# Mutating a minibinder against a MalT-like TPR region protein

The target was a MalT-like TPR region domain-containing protein from Actinomycetes, possibly a single domain of it.

Target sequence: MLDEMQREATELFQAGEYTHALAEFSVLREIRARREGPYSLMCLCNLHDVIRCLVHLGKWEACEPLCRDLLAKYMFTHGPTDPDTVDVVGHMATTLSGLGRHTEAAELYGRTADALAAAGQHRKALVMRDAAAAALAGAPTARP

Starting design: SSSSDDDEDDDDEEEELEEVEELLLYFLRALRRFKRRVSSSDDDDDDLIEEIDEAIDRVERGLSALRSGGSSGGSFGGVFREIVSNFSSIFRR

The predicted pose of the binder on its target:
């Protein structure tokens, strides 16, 4: 039952029907939060799916609080260097940049780079430091 | 916001209202499909079915209000963000 709904929503997403997929993933997220708990893996996966839809739709104001929620939950359940946590950092930074909050995006990338370096993942840390620099370089230059 | 800004935001408001309507229609479709599957599976989940029915009713009311009153509604522009940010809070209101 839920697996069929998940497959259908994924097909909509792959077809580029992001508003439709967003609705389906949001319903799945609520159902799984009620049946399995808001920290269950499948509930977090559906929240991650919702975020992917919002990024494609460019709905930054809606996306930001969801990214913040998922990132906090992934930090607790997976830790700061897990690939899923790092993926959400990327979505959060994209969302922050879309809102014009470039310094916050760079700070997020910087903290992620520090965590990766502390874990010995120096190549990945360098990628995050480059992303932080790119976020600042993308800040509006019209002011001067 | 104030009446001094309405003319400059007409295109953004119209697009947001169209997106809200589209999202509400897809929510309705998803909720009705899910209700059908829960009802046929006999998982003994009457509380879930009741919650789905309440959500459907609220989405239908929201859609009706959007269609009959639409232009008054900076509040309906906010509904899109609320639906996306917290599904249950929109439907429980």
């Amino acid at each position: 039952m839920l697996d069929e709904m998940q497959r259908e929503a994924t097909e909509l997403f792959q077809a580029g029907e992001y508003t439709h997929a967003l609705a389906e993933f949001s319903v799945l997220r609520e159902i799984r939060a009620r049946r399995e708990g808001p920290y269950s893996l499948m509930c977090l996966c559906n929240l991650h799916d919702v975020i992917r839809c919002l990024v494609h739709l460019g709905k930054w104001e809606a996306c930001e609080p969801l990214c913040r929620d998922l990132l906090a939950k992934y930090m607790f359940t997976h830790g700061p260097t897990d690939p899923d946590t790092v993926d959400v950092v990327g979505h959060m930074a994209t969302t922050l940049s879309g809102l014009g909050r470039h310094t916050e995006a760079a700070e997020l990338y910087g903290r992620t780079a520090d965590a990766l370096a502390a874990a010995g993942q120096h190549r990945k840390a360098l990628v995050m430091r480059d992303a932080a620099a790119a976020a600042l370089a993308g800040a509006p230059t019209a002011r001067p | 916001s104030s009446s001094s800004d309405d003319d400059e935001d007409d295109d953004d408001e119209e697009e947001e209202l169209e997106e809200v309507e589209e999202l509400l229609l897809y929510f309705l479709r998803a909720l009705r499909r899910f209700k059908r599957r829960v009802s046929s599976s006999d998982d003994d989940d009457d509380d879930l079915i009741e919650e789905i029915d309440e959500a459907i009713d609220r989405v239908e009311r929201g859609l009706s209000a959007l269609r009959s009153g639409g232009s008054s509604g900076g509040s309906f522009g906010g509904v899109f963000r609320e639906i996306v940010s917290n599904f249950s809070s929109i439907f429980r209101r």

All structures and binding effects reported here were computed, and none were measured.

The 93-residue binder sat mainly on its first helix. There, Leu23, Tyr26, Phe27, Ala30, Leu31 and Phe34 lay along the target's Thr19 to Ile31, with Phe34 also reaching target Met1, Leu2 and Met5. Binder Arg33 and Arg37 paired with target glutamates. Helix 2 added a salt bridge from Glu51 to target Arg34, while helix 3 placed Phe80, Val84 and Phe87 against target Lys59, Leu54 and Glu30, respectively. This design was the first baseline, the running best against which mutants were compared.

## Phenylalanine 34 to tryptophan and phenylalanine 87 to tyrosine

The model said this pair greatly weakened the interface. Phe34 had nestled among target Met1, Leu2, Met5 and Ile31, and Phe87 against target Val27 and Glu30. The mutant could not be placed reliably. Extra bulk or polarity may have been responsible, but neither mutation was tested alone.

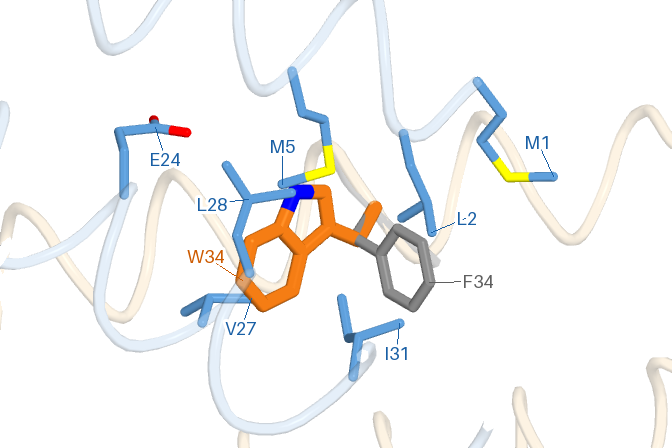
Phenylalanine 34 (old side chain, gray) to tryptophan (new, orange), overlaid on the baseline pose near target Met5, Val27 and Ile31 (blue). Only one of the repeated predictions is pictured each time, with dashes for its possible hydrogen bonds; the text counts only contacts that most of the models share.

## Phenylalanine 27 to alanine

This mutation was predicted to make the binder less sticky toward the target. The ring had covered target Ala23, Ser26 and Val27, whereas alanine only grazed Ala23 and Val27. A methyl group probably left too much of this patch exposed.

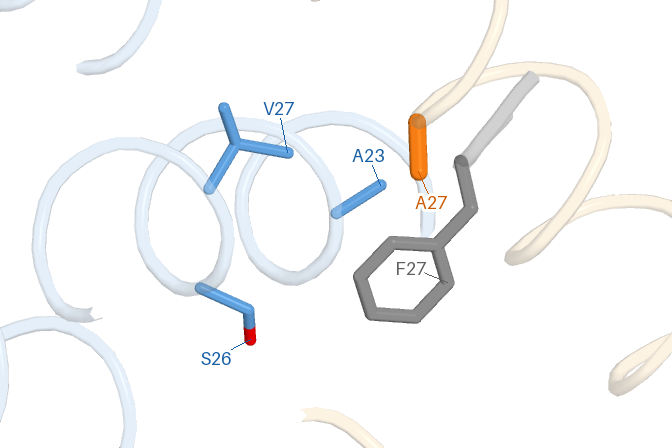
Phenylalanine 27 to alanine, with target Ala23, Ser26 and Val27.

## Alanine 30 to tyrosine

In the model, this mutant appeared worse at binding. Alanine had rested on target Glu24, and tyrosine also reached target Met5 and Val27. However, the binder shifted, separating its Tyr26 from target Thr19 and its Phe80 from target Lys59. The ring seemed too large for such a close approach.

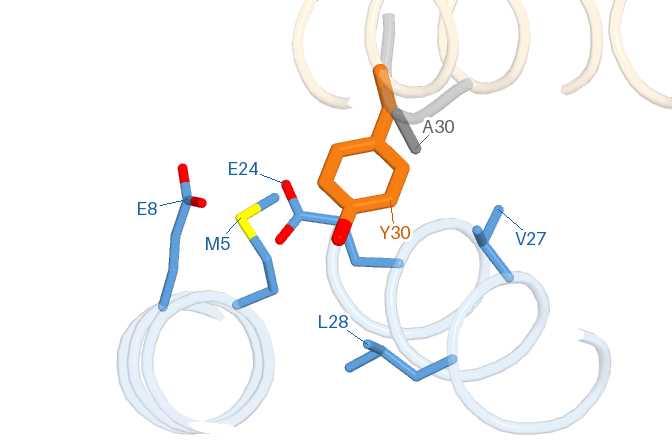
Alanine 30 to tyrosine, with target Met5, Glu24 and Val27.

## Phenylalanine 80 to serine

The model indicated that serine weakened the interface. Phe80 had leaned on target Lys59, whose long carbon chain can accommodate a ring. Serine made no lasting contact, probably for lack of reach.

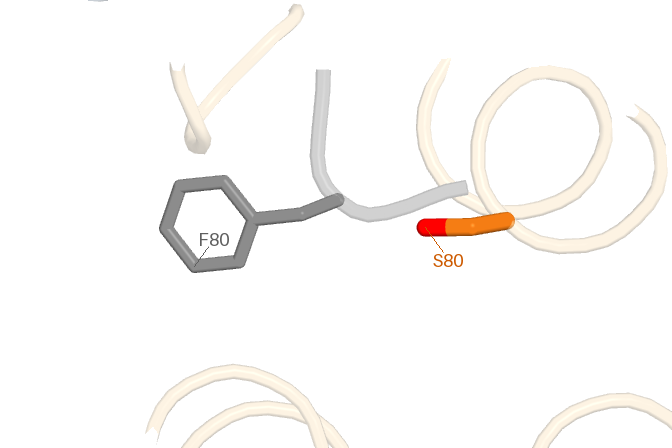
Phenylalanine 80 to serine, with the earlier binder overlaid on the new pose.

## Glycine 70 to alanine

Predicted stickiness was about the same after this mutation. Neither residue at this loop position consistently touched the target.

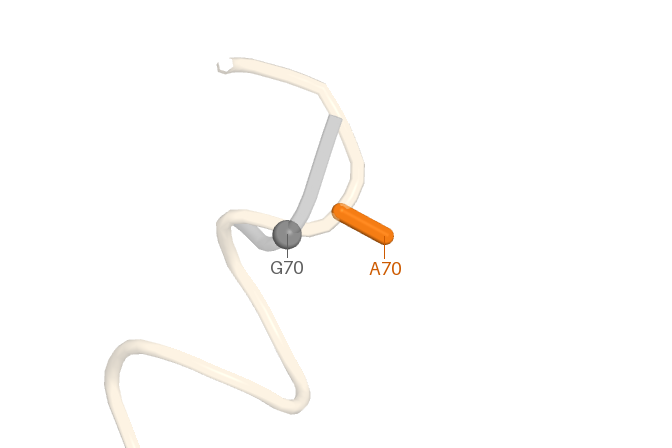
Glycine 70 to alanine, with no target residue near enough to draw.

## Arginine 33 to lysine and phenylalanine 80 to tyrosine

Together, these appeared to leave the modelled binder better at binding. Lys33 kept arginine's salt bridges to target Glu8 and Glu24 and added contact with target Met5. Tyr80 lay against target Lys59, as phenylalanine had. Binder Phe34 also left target Met1 and gained Val27 and Leu28. Closer nonpolar packing may have helped, though the mutations' contributions could not be separated. Both entered the baseline.

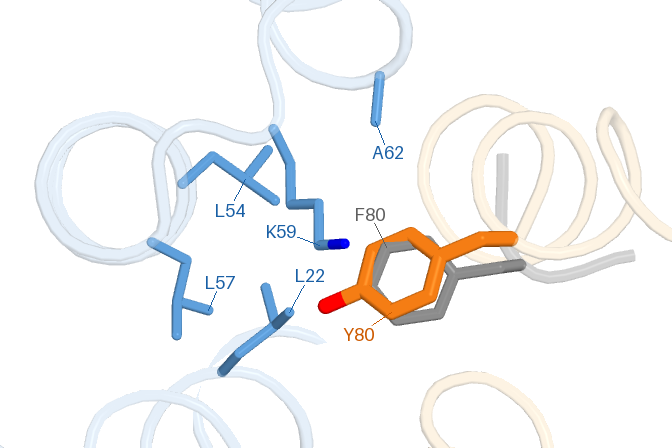
Phenylalanine 80 to tyrosine, with target Leu22, Lys59 and Ala62.

## Aspartate 47 to tyrosine

The model suggested that this mutation left the interface essentially intact. Asp47, on helix 2, had only brushed target Arg34, and tyrosine found no steady partner, so little was lost or gained.

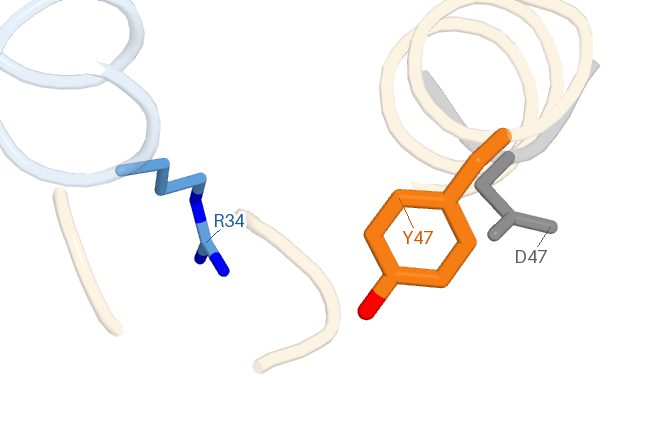
Aspartate 47 to tyrosine, with target Arg34.

## Aspartate 45 to glutamate and serine 88 to isoleucine

This pair made the binder no more or less sticky in the prediction. The longer Glu45 turned a faint contact with target Arg35 into a salt bridge. Ile88 settled on target Arg29 and Glu30, where serine had just skimmed Glu30. Losses elsewhere, including binder Phe34's contact with target Leu28, may have offset these gains.

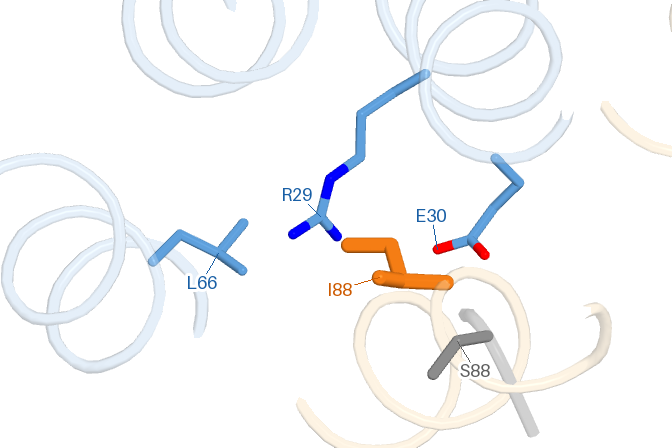
Serine 88 to isoleucine, with target Arg29 and Glu30.

## Tyrosine 26 to alanine

In the model, alanine appeared to make the binder better at binding. It still touched target Thr19 and His20, while binder Arg29 gained a hydrogen bond to that histidine. Binder Arg92 paired with target Glu30, although it also approached the like-charged target Arg29. Removing the ring may have let the helix seat more comfortably. Ala26 joined the baseline.

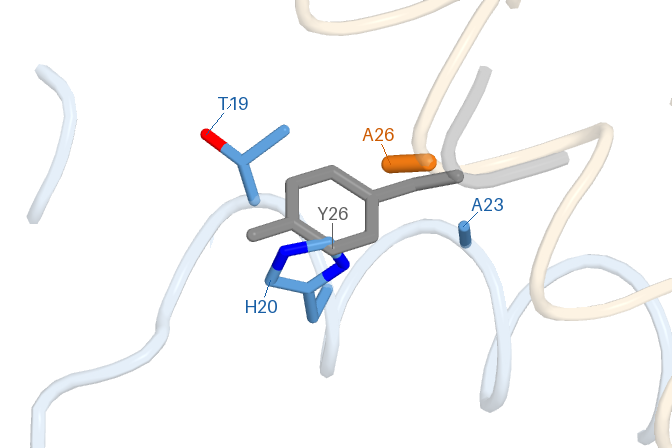
Tyrosine 26 to alanine, with target Thr19, His20 and Ala23.

## Glutamate 8 to alanine

The model showed the interface largely intact after this mutation. Binder position 8 made no sustained target contact with either side chain. Binder Arg92 lost its salt bridge and its nearby like charge, with no evident net effect.

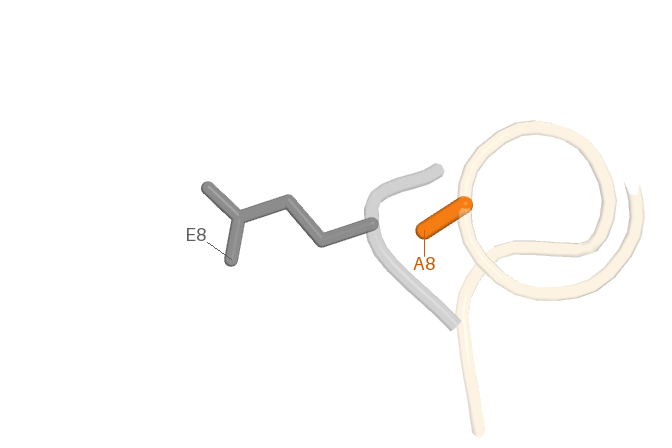
Glutamate 8 to alanine, with no target residue near enough to draw.

## Leucine 23 to valine and phenylalanine 27 to isoleucine

These mutations rendered the binder less sticky in the prediction. Leu23 had rested on target Leu22, but valine only grazed target Thr19. Ile27 kept target Ala23 and lost Ser26. Smaller, beta-branched side chains probably covered this surface poorly, consistent with alanine at 27, although either mutation could have dominated.

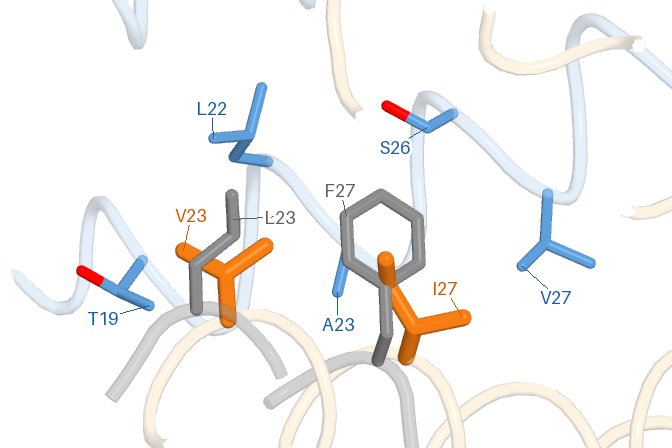
Leucine 23 to valine and phenylalanine 27 to isoleucine, with target Thr19, Leu22, Ala23 and Ser26.

## Valine 84 to methionine

The modelled mutant appeared better at binding. In the baseline, valine had scarcely reached target Leu66, while the longer, flexible methionine lay across target Ser26 and Glu30.

Neighboring contacts on helix 3 rearranged. Binder Phe76 picked up target Leu22 and Lys59, and Tyr80 left target Lys59 and Ala62. On helix 1, Arg37 gained a salt bridge to target Glu4. Methionine plausibly filled a gap and helped helix 3 settle. Met84 was carried forward.

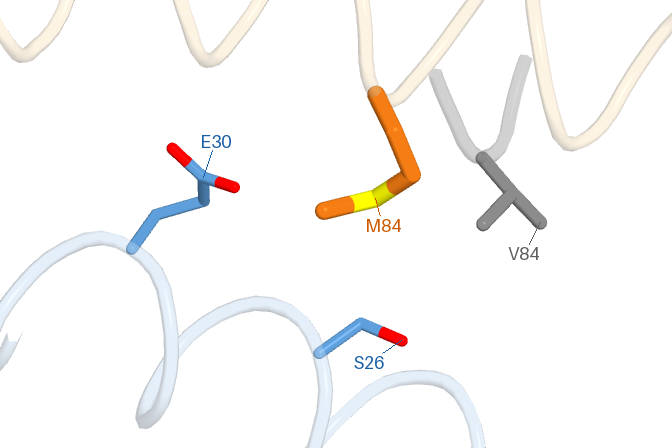
Valine 84 to methionine, with target Ser26 and Glu30 and the earlier binder overlaid on the new pose.

## Leucine 31 to aspartate

The model said aspartate severely weakened the interface. Leucine had met target Val27, and aspartate lost that contact. Placing a short, charged group beside a hydrophobic patch was probably costly, since a carboxylate resists giving up water without a polar partner.

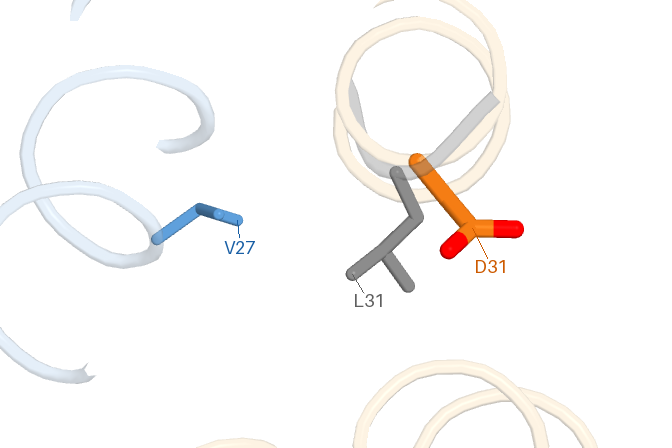
Leucine 31 to aspartate, with target Val27.

## Tyrosine 80 to threonine

Threonine was predicted to make the binder far less sticky. In this baseline, Tyr80 lay against target Leu22 and Ser26 and hydrogen-bonded to the serine. Threonine merely brushed target Ala62, and binder Met84 lost its hold on target Ser26 and Glu30. As with serine at 80, a short hydroxyl-bearing side chain seemed unable to replace a ring.

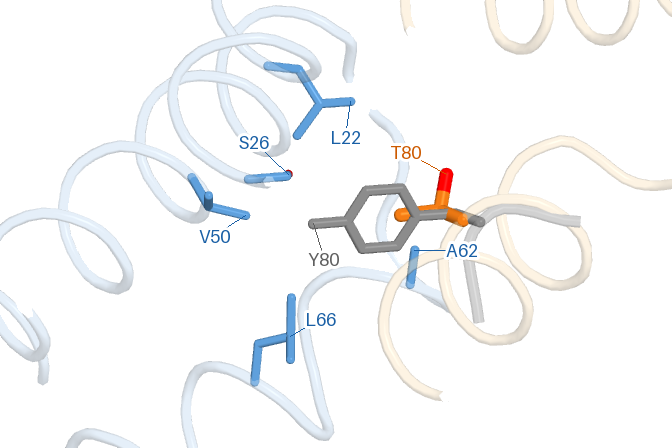
Tyrosine 80 to threonine, with target Leu22, Ser26 and Ala62.

## Phenylalanine 76 to valine

In the model, this mutant appeared no better or worse at binding. Valine gave up target Leu22 but retained Lys59, which was apparently enough here. The baseline kept Phe76.

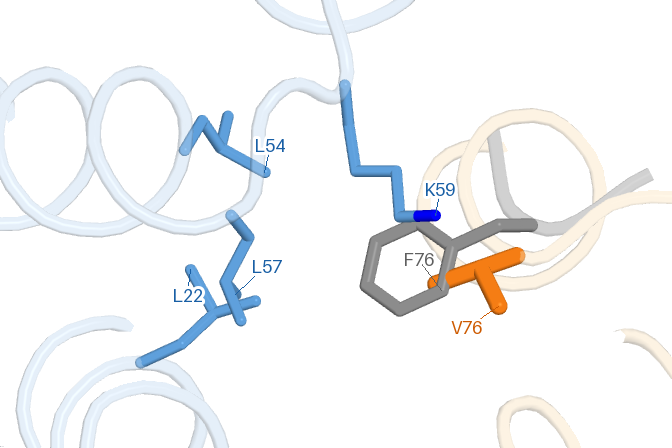
Phenylalanine 76 to valine, with target Leu22 and Lys59.

## Phenylalanine 34 to leucine

The model indicated that leucine left the interface about as strong. It retained target Met5 and Val27 and traded Leu28 for Ile31, suggesting that this hydrophobic patch did not strictly require a ring. The baseline kept Phe34.

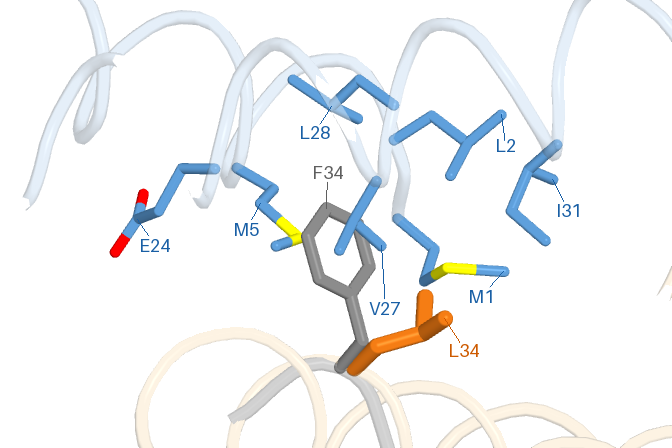
Phenylalanine 34 to leucine, with target Met5, Val27, Leu28 and Ile31.

## Phenylalanine 34 to leucine and phenylalanine 76 to valine

Combined, these mutations made the binder less sticky in the prediction. Leu34 now held only target Val27, Val76 lost steady contact altogether, and binder Arg29 came away from target His20. Each mutation had been tolerated alone, so the remaining ring may have steadied the binder when the other was removed.

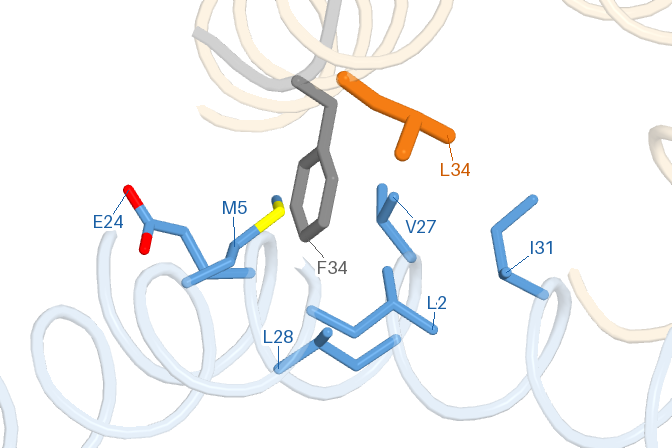
Phenylalanine 34 to leucine in the double mutant, with target Met5, Val27 and Leu28.

## Glutamate 51 to leucine and asparagine 86 to isoleucine

The modelled binder appeared neither better nor worse at binding with this pair. Leu51 still rested against target Arg34 but could not form glutamate's salt bridge, suggesting that this charge pair added little. Position 86 had no stable contact before or after.

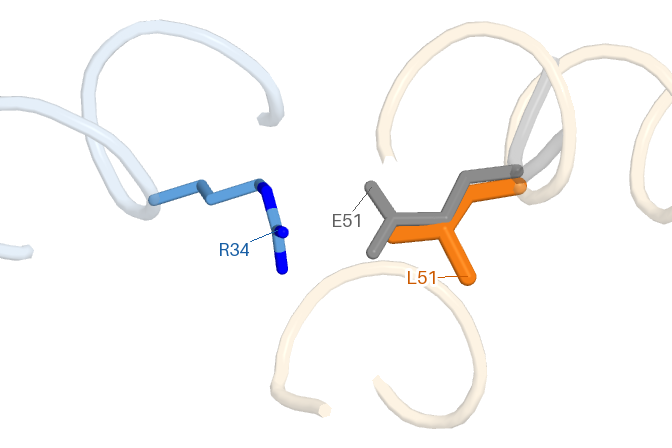
Glutamate 51 to leucine, with target Arg34.

## Phenylalanine 87 to leucine

The model suggested that leucine left interface strength roughly unchanged. Phe87 had pressed against target Glu30, whereas leucine only skimmed target Val27 and Glu30. Binder Arg29 also lost its hydrogen bond to target His20. Neither contact seemed essential by itself.

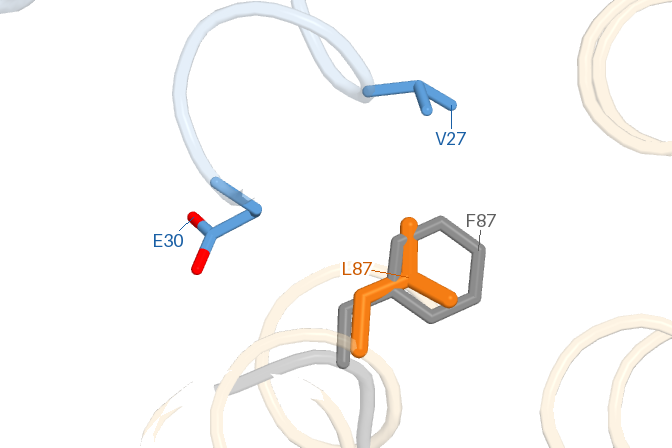
Phenylalanine 87 to leucine, with target Val27 and Glu30.

## The resulting design

The best design carried tyrosine 26 to alanine, arginine 33 to lysine, phenylalanine 80 to tyrosine and valine 84 to methionine. It was predicted to bind far better than the starting design, with a confidently modelled interface.

Final design: SSSSDDDEDDDDEEEELEEVEELLLAFLRALRKFKRRVSSSDDDDDDLIEEIDEAIDRVERGLSALRSGGSSGGSFGGVYREIMSNFSSIFRR

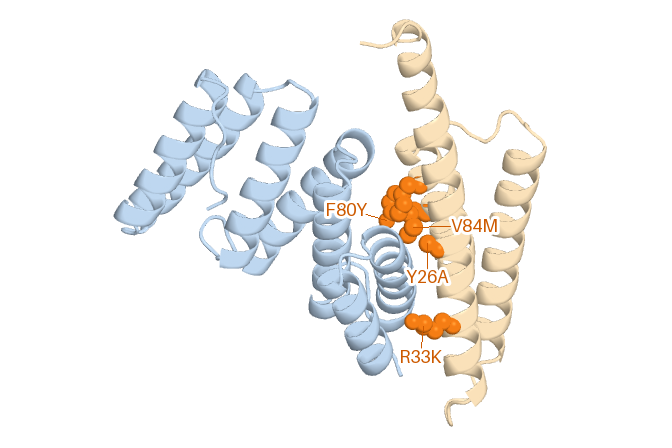
The final complex, with the target pale blue, the binder pale orange and the mutated side chains as orange spheres.

## What the target wanted from a binder

The predictions favored hydrophobic coverage of the target's Leu22 to Leu28 stretch and nearby Met5. On binder helix 1, that meant phenylalanine at 27, leucine at 31, and phenylalanine or leucine at 34. Small side chains were preferred at 26 and 30, where alanine outperformed tyrosine. The positively charged binder Lys33 and Arg37 complemented the target's Glu4, Glu8 and Glu24, although their individual value was not isolated.

On helix 3, the predictions favored an aromatic residue at 80, with tyrosine able to hydrogen-bond to target Ser26, and a long nonpolar methionine at 84. Binder positions 8, 47, 51, 70, 86 and 87 tolerated the substitutions tried, apart from Tyr87 paired with Trp34.

Besides that pair, the predictions argued against aspartate at 31, short polar residues at 80, shrinking Phe27, and removing the rings at 34 and 76 together.